Mutating a minibinder against a HIT family protein

The target is a HIT family protein from the Rhizobium/Agrobacterium group.

Target sequence: MNFEDDCIFCRITSRRSPALIVYESTHFICFFPIKPDVYGHILIVSRNHYPDLEHSPPDIGSDLFATVRTLFDRCRKRIQATGFNLLAANGTSAGQSVDHLHFHFLPRLDNDGLDAWPVFPSISPNLTELFELLSGQDGDA

Starting binder sequence: MSEEERRRLLEEVERGYEEAYREIEREHREFGRKYREFVRRGGHKDPEALREIMEEYWELMREYRRLHDEYERLRRELQ

Modelled complex:
């Protein structure tokens, strides 16, 4: 297993630092963050040290979505959640503060006072050019 | 300080913080029961009531953060 001693998530997933662990799957350990945004906010953290999504196994996603479904089912039944946000920051430009693959699970209630969709600046791209640039098969560029 | 003394101190610190983290864990479960009942009664539909109970949760989580930050600081100093 990959491990980085200076990585707080590695220390938590290897049980070298304590955390309020809620759930474990094949690839993830889920625990409460120290700065939650809502009641029931859970970090879904890879057991192995992958710095970001690109460095993780390509099939890790099936376990992620199974984990998210389990967490939401628990929150829906136990704390009456009506929805959730699943958030990721991948890379420095997206605000990733810990270089260890993780996701934020935010269960939501009506009127819970959180706005998980911030207002972004408007942009007006040339959609035809953008479509041509990004679409098609790998290697067409 | 000798390597053996440093290791012994770290073990003592870890034991103390393990006990404190267990208390936080108990308080978190207790809040969870309170919150489930609050939602079951429909309390969350009153924005002021929801804000008040969430302030209680934020205080618990600030205590957890202070404990975590203090442990990590001491661990780095003793390592």
């Amino acid at each position: 297993m990959n491990f980085e001693d200076d990585c707080i998530f590695c220390r938590i997933t290897s049980r070298r630092s304590p955390a309020l662990i809620v759930y474990e799957s094949t690839h993830f350990i889920c625990f409460f963050p120290i700065k939650p945004d809502v009641y029931g906010h859970i970090l879904i953290v890879s057991r192995n040290h992958y710095p970001d999504l690109e460095h993780s196994p390509p099939d890790i996603g099936s376990d992620l979505f199974a984990t998210v479904r389990t967490l939401f089912d628990r929150c829906r039944k136990r704390i009456q959640a009506t929805g959730f946000n699943l958030l990721a920051a991948n890379g420095t430009s997206a605000g990733q503060s810990v270089d260890h693959l993780h996701f934020h699970f935010l269960p939501r209630l009506d009127n819970d006072g959180l706005d998980a969709w911030p207002v972004f600046p408007s942009i007006s791209p040339n959609l035809t050019e953008l479509f041509e640039l990004l679409s098609g098969q790998d290697g067409d560029a | 300080m000798s390597e053996e003394e440093r290791r012994r101190l770290l073990e003592e610190v870890e034991r103390g913080y393990e006990e404190a983290y267990r208390e936080i864990e108990r308080e978190h479960r207790e809040f969870g029961r309170k919150y489930r009942e609050f939602v079951r009664r429909g309390g969350h539909k009153d924005p002021e009531a929801l804000r008040e109970i969430m302030e209680e949760y934020w205080e618990l989580m600030r205590e957890y953060r202070r404990l975590h930050d203090e442990y990590e600081r001491l661990r780095r100093e003793l390592q």

Every structure and every effect on binding described here comes from computation, not experiment.

Trial 1. When Y to K at position 21 and R to Q at position 36 are modeled together, the complex is strongly destabilized. In the template, which for now is the starting binder, both residues sit on helix 1, with Y21 against target P18 and R36 against target R78. The variant cannot be placed reliably on the target. Losing a ring that covers a proline is a plausible cost, but either mutation could be responsible.

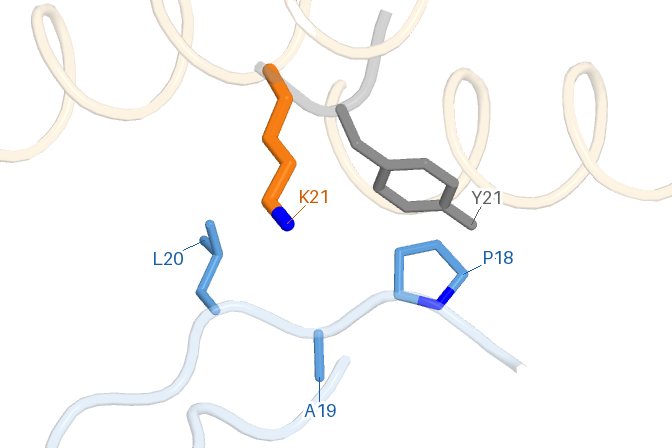
Y to K at position 21 near target P18, A19 and L20, with the old side chain gray, the new one orange and target residues blue. These views use one predicted model apiece and draw its polar contacts as dashes; the text follows the consensus of the predictions, so the two can differ.

Trial 2. The predicted effect of R to Q at position 65 is reduced engagement of the target. In the template, R65 on helix 2 lies along target I34 and K35, close to the lysine's positive charge. Glutamine would relieve that repulsion, yet the variant's position on the target becomes uncertain. The packing of the long arginine may be worth more than its charge costs.

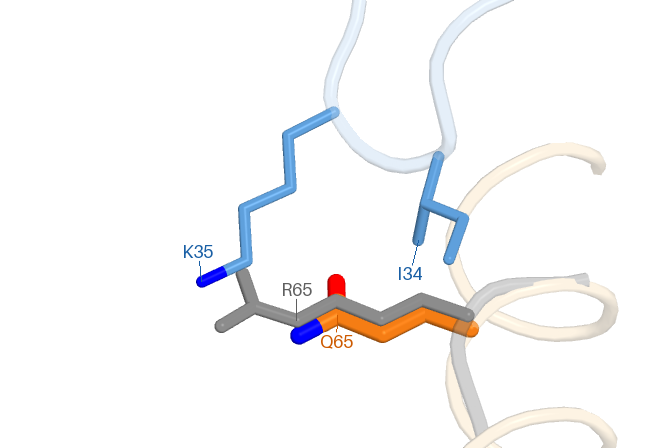
R to Q at position 65, with target I34 and K35.

Trial 3. Where H to F at position 28 and M to Y at position 54 are both made, predicted affinity drops steeply. The template's H28, on helix 1, touches target L20 and F32, while M54, on helix 2, meets target Y39. No dependable binding mode emerges. Larger rings might seem suited to such neighbors, but one or both may be too bulky or rigid here.

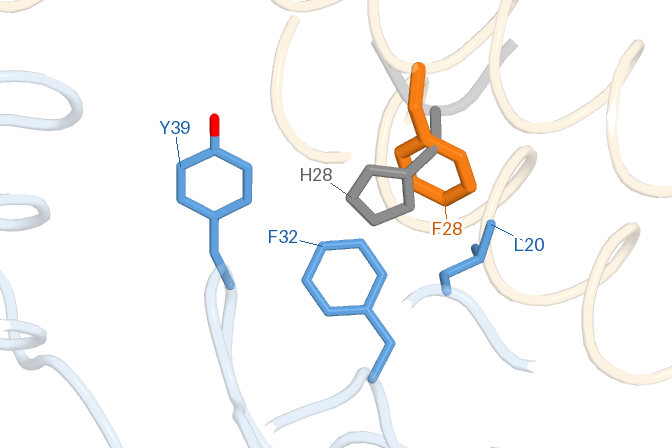
H to F at position 28, with target L20, F32 and Y39.

Trial 4. Relative to the template, E to D at position 25 with E to Q at position 72 is predicted to disfavor complex formation. Binder E25 rests on target L20, and binder E72 contacts target I8 and hydrogen bonds to target S17. Both mutations look mild, one shortening a side chain and the other removing a charge. Still, the modeled arrangement becomes doubtful, so reach at 25, charge at 72 or both may matter.

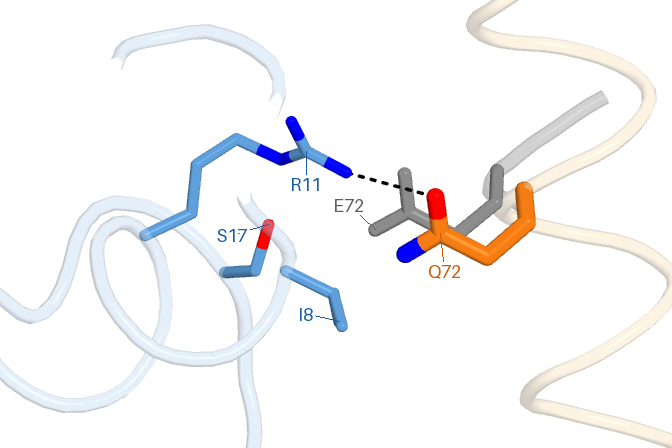
E to Q at position 72, with target I8, R11 and S17.

Trial 5. Predicted binding with R to K at position 75 worsens. The template's R75, near the end of helix 2, lies against target R11 despite their like charges. Arginines can stack through their flat guanidinium groups, whereas lysine keeps the charge without the flat face. That could explain the loss, though the variant gives no trustworthy structure to check.

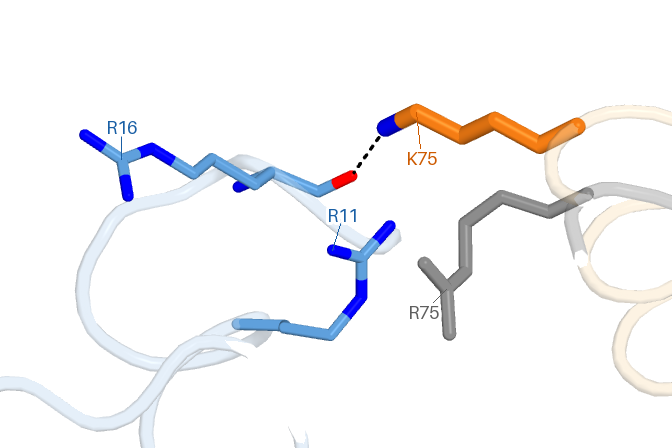
R to K at position 75, with target R11 and R16.

Trial 6. With G to W at position 32, the binder's modeled grip loosens greatly. G32, on helix 1 of the template, only grazes target Y39, and the tryptophan variant finds no clear seat on the target. A glycine with little contact can look like an empty pocket, but here it probably lets the helix approach closely, leaving no room for an indole.

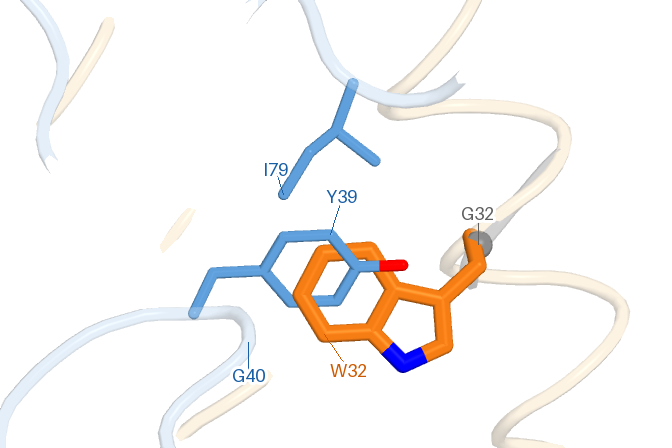
G to W at position 32, overlaid on the template's pose, with target Y39, G40 and I79.

Trial 7. When E to R at position 72 and R to K at position 75 are modeled, the complex is severely destabilized. In the template, E72 meets target I8 and S17 and R75 meets target R11; the variant's contacts cannot be assigned reliably. Lysine at 75 alone did less damage, so arginine at 72 appears to add to the loss, perhaps by bringing more positive charge toward target R11.

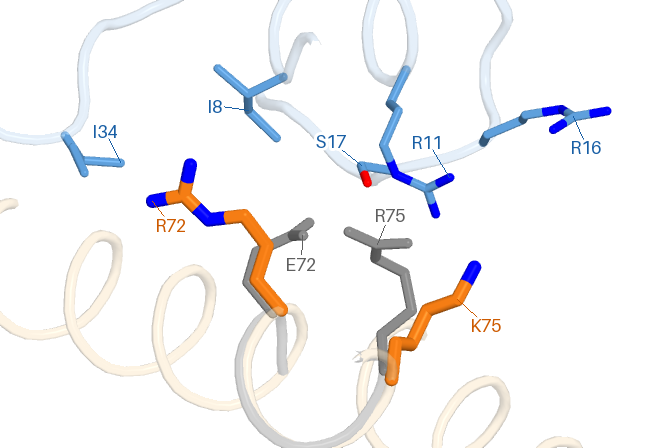
E to R at position 72 and R to K at position 75, overlaid on the template's pose, with target I8, R11, R16 and S17.

Trial 8. The computed effect of Y to A at position 21 with Q to A at position 79 is a large reduction in target engagement. Alanine can supply neither the ring that binder Y21 lays on target P18 nor the side-chain hydrogen bonding of Q79, the binder's last residue, which bonds to target D5. The placement becomes unreliable. Suspicion again falls on position 21, but the two losses cannot be separated.

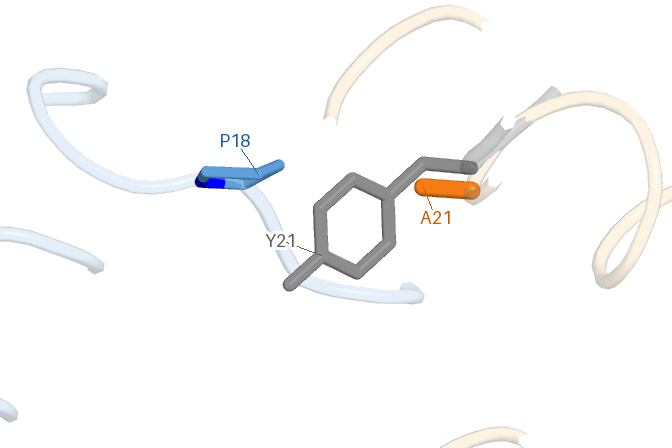
Y to A at position 21, with target P18.

Trial 9. Where E to Y at position 72 is made, the binder's expected affinity slips. A ring might cover target I8, which the template's E72 touches, but it could disturb the hydrogen bond to target S17, and no convincing complex results. Glutamine, arginine and tyrosine at this position all lack the negative charge, which suggests that an acid suits this spot near target R11.

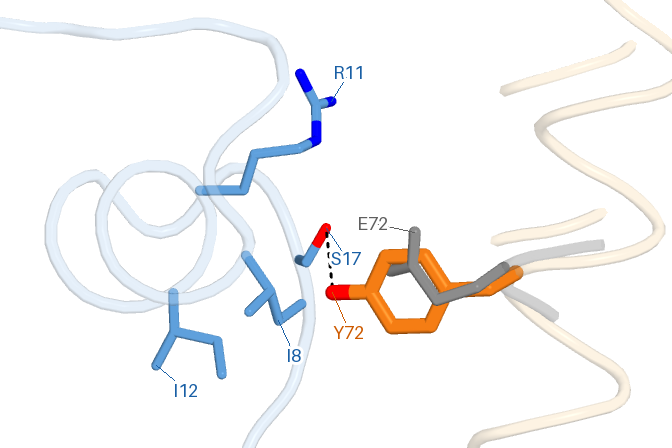
E to Y at position 72, with target I8, R11, I12 and S17.

Trial 10. Y to W at position 64 seems, in the prediction, to disfavor complex formation relative to the template. Binder Y64, on helix 2, sits against target L20 and I34. Tryptophan keeps the aromatic character these hydrophobic residues should favor, yet it leaves the binding mode unresolved. The site may fit a single ring better than a fused pair.

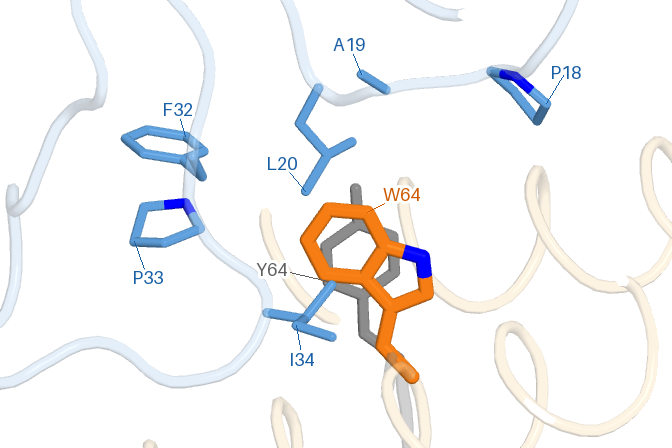
Y to W at position 64, with target L20, F32, P33 and I34.

Trial 11. Modeled binding with Y to E at position 21 and L to R at position 50 worsens. In the template, Y21 covers target P18, and L50, early in helix 2, touches target D112. Arginine could in principle pair with that aspartate, but the model is too uncertain to show it. Both mutations trade a packing side chain for a charged one, and any gain at 50 could be masked by a loss at 21.

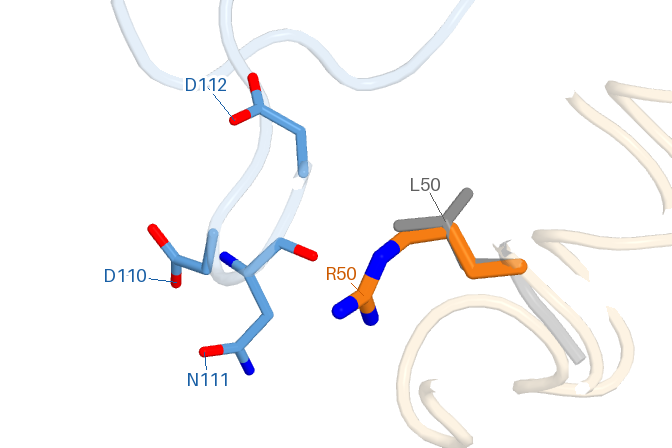
L to R at position 50, overlaid on the template's pose, with target D110, N111 and D112.

Trial 12. With Y to F at position 35, the predicted grip tightens, and this variant becomes the template. Binder Y35, on helix 1, lay against target Y39 and I79; F35 keeps both and also reaches target L109. Removing the hydroxyl probably lets the ring settle into this largely hydrophobic patch. Farther away, binder E72 gains a salt bridge with target R11.

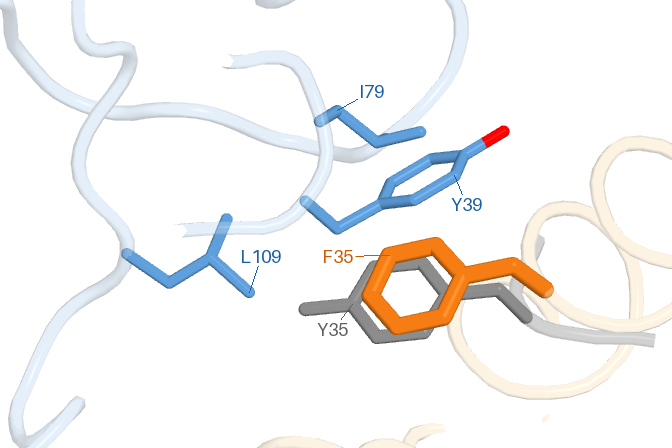
Y to F at position 35, with target Y39, I79 and L109.

Trial 13. When M to Q at position 54 and D to E at position 69 are modeled, the complex is stabilized, and both are carried forward. In the template, M54 contacts target V38 and Y39. Q54 stays against V38 and hydrogen bonds to the backbone of Y39. Nearby, binder P47 picks up target N111, binder L50 picks up target L109, and binder W58 loses target V38 but gains a hydrogen bond to the backbone of target P36. Position 69 makes no lasting target contact with either acid, so glutamine is the likelier contributor, although it is not tested alone.

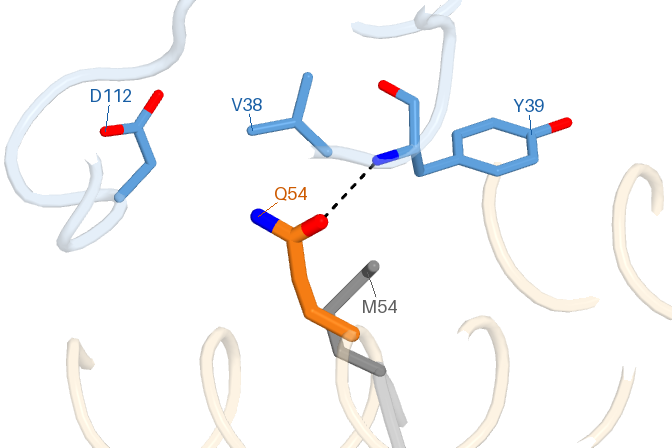
M to Q at position 54, with target V38, Y39 and D112.

Trial 14. The predicted effect of E to F at position 18 with W to F at position 58 is improved target engagement, and both join the template. Binder E18 had no stable contact, whereas F18 lays a ring on target P18. Binder W58 touched target P36 and D37 and hydrogen bonded to their backbone. F58 gives up those bonds, keeps the packing and adds target V38, while binder Q54 gains a hydrogen bond to the backbone of target D112. Better nonpolar fit at either site could account for the gain.

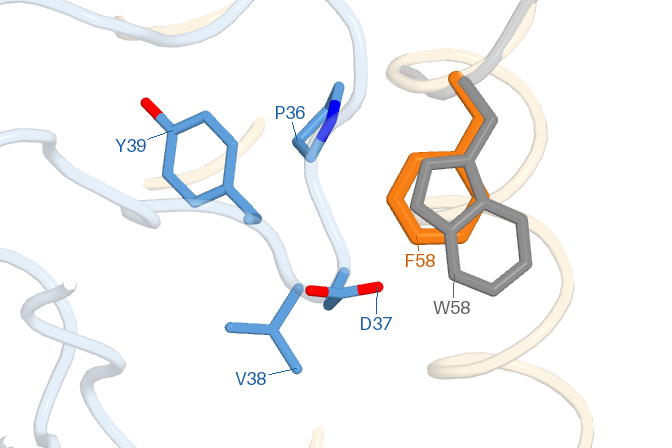
W to F at position 58, with target P36, D37, V38 and Y39.

Trial 15. Where F to N at position 35 and R to Y at position 65 are made, computed affinity falls sharply. The template's F35 nestles among target Y39, I79 and L109, and its R65 runs along target I34 and K35. The variant has no well-defined position on the target. A small polar amide is probably a poor substitute in the hydrophobic patch, and replacing R65 has been costly before, so both mutations may contribute.

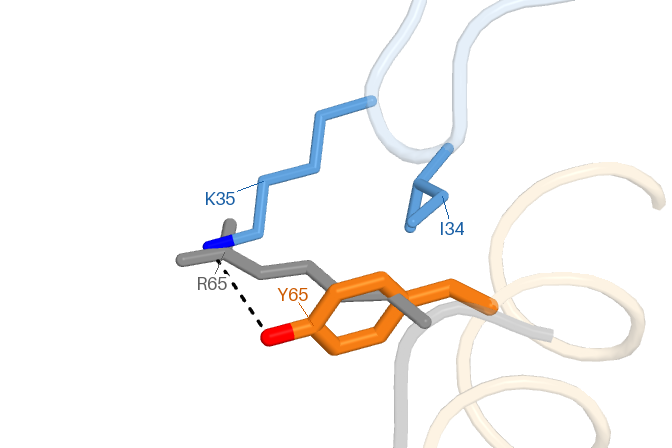
R to Y at position 65, with target I34 and K35.

Trial 16. Relative to the template, Y to F at position 21 is predicted to favor complex formation, and it is kept. By this stage binder Y21 contacts target P18, A19 and L20 and hydrogen bonds to the backbone of A19 and L20. F21 keeps the packing without those bonds. The ring thus appears to be the useful part, consistent with the losses in variants carrying lysine, alanine or glutamate here. The hydroxyl's bonds may not repay the cost of taking it out of water.

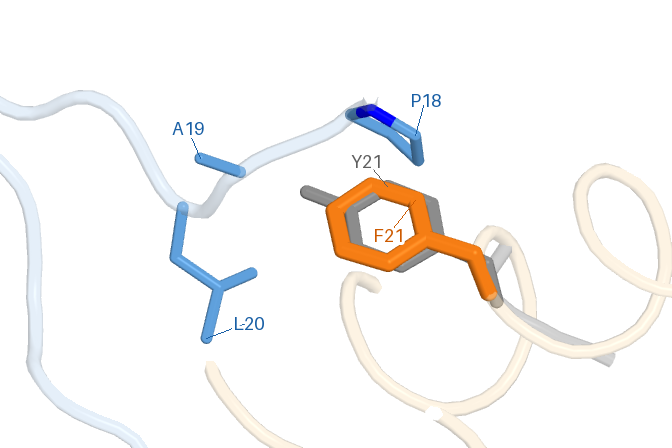
Y to F at position 21, with target P18, A19 and L20.

Trial 17. Predicted binding with V to L at position 39 and Q to W at position 54 worsens. Binder V39 touches target I79 and Q80, but L39 retains only I79. W54 lies against target V38, D112 and L114, giving up the hydrogen bonds Q54 makes to the backbone of target Y39 and D112. Binder M61 gains target I34, while binder F35 loses target L109 and binder P47 loses target N111. The added bulk seems to shift the interface at a net cost, with neither mutation singled out.

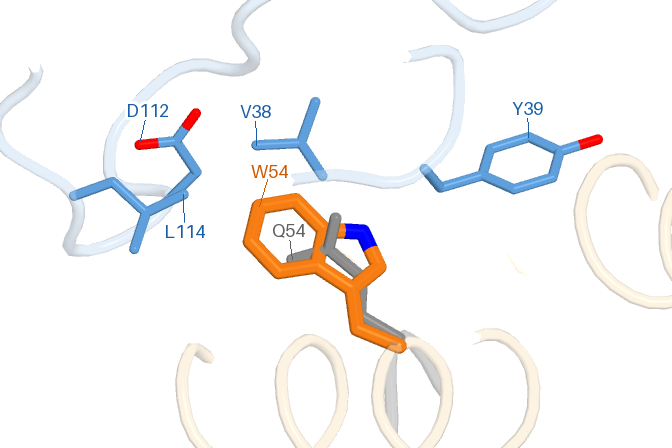
Q to W at position 54, with target V38, Y39, D112 and L114.

Trial 18. With Y to W at position 17 and F to L at position 21, the modeled grip loosens. Binder W17 touches target P18 just as Y17 does. L21 keeps target P18 and L20 but loses target A19, and binder I24 comes into contact with target L20. Leucine may cover this loop less fully than a flat ring, though the tryptophan could share the blame.

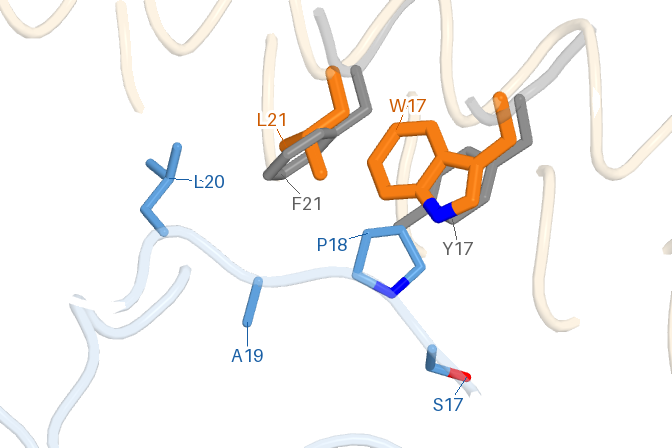
Y to W at position 17 and F to L at position 21, with target S17, P18, A19 and L20.

The best design overall is the template from trial 16, predicted to bind much better than the starting binder and with a confidently modeled interface. It carries E to F at position 18, Y to F at positions 21 and 35, M to Q at position 54, W to F at position 58 and D to E at position 69.

Final binder sequence: MSEEERRRLLEEVERGYFEAFREIEREHREFGRKFREFVRRGGHKDPEALREIQEEYFELMREYRRLHEEYERLRRELQ

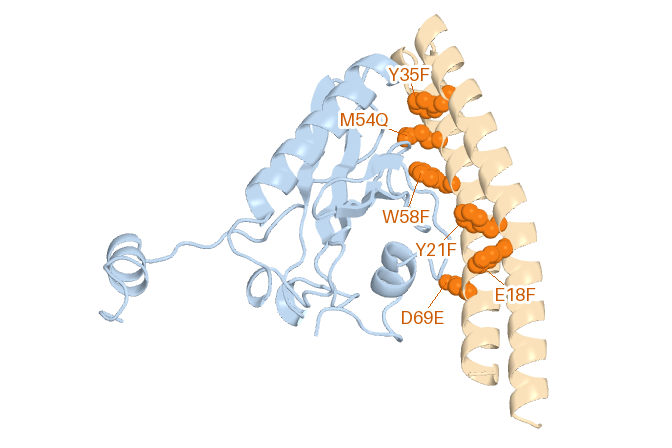
The whole final complex, with the target pale blue, the binder pale orange and the side chains that differ from the start as orange spheres.

The predictions favor a binder that lays modestly sized rings on this target's nonpolar patches. Phenylalanine suits position 21, over target P18, A19 and L20, and position 35, among target Y39, I79 and L109; in each case it outperforms tyrosine as a single mutation. Phenylalanines at 18, on target P18, and at 58, along target P36 to V38, are supported as a pair. Tyrosine is preferred to tryptophan at 64, against target L20 and I34.

Among polar residues, the predictions favor glutamine at 54, where it can bond to the backbone of target Y39 and D112, and glutamate at 72, opposite target R11. Arginines at 65 and 75 are worth keeping despite the nearby positive charges of target K35 and R11.

The models argue against a large side chain in place of glycine at 32. With less certainty, since these changes come in pairs, they also discourage large rings at 54, a small polar residue at 35, positive charge at 72 and anything nonaromatic at 21.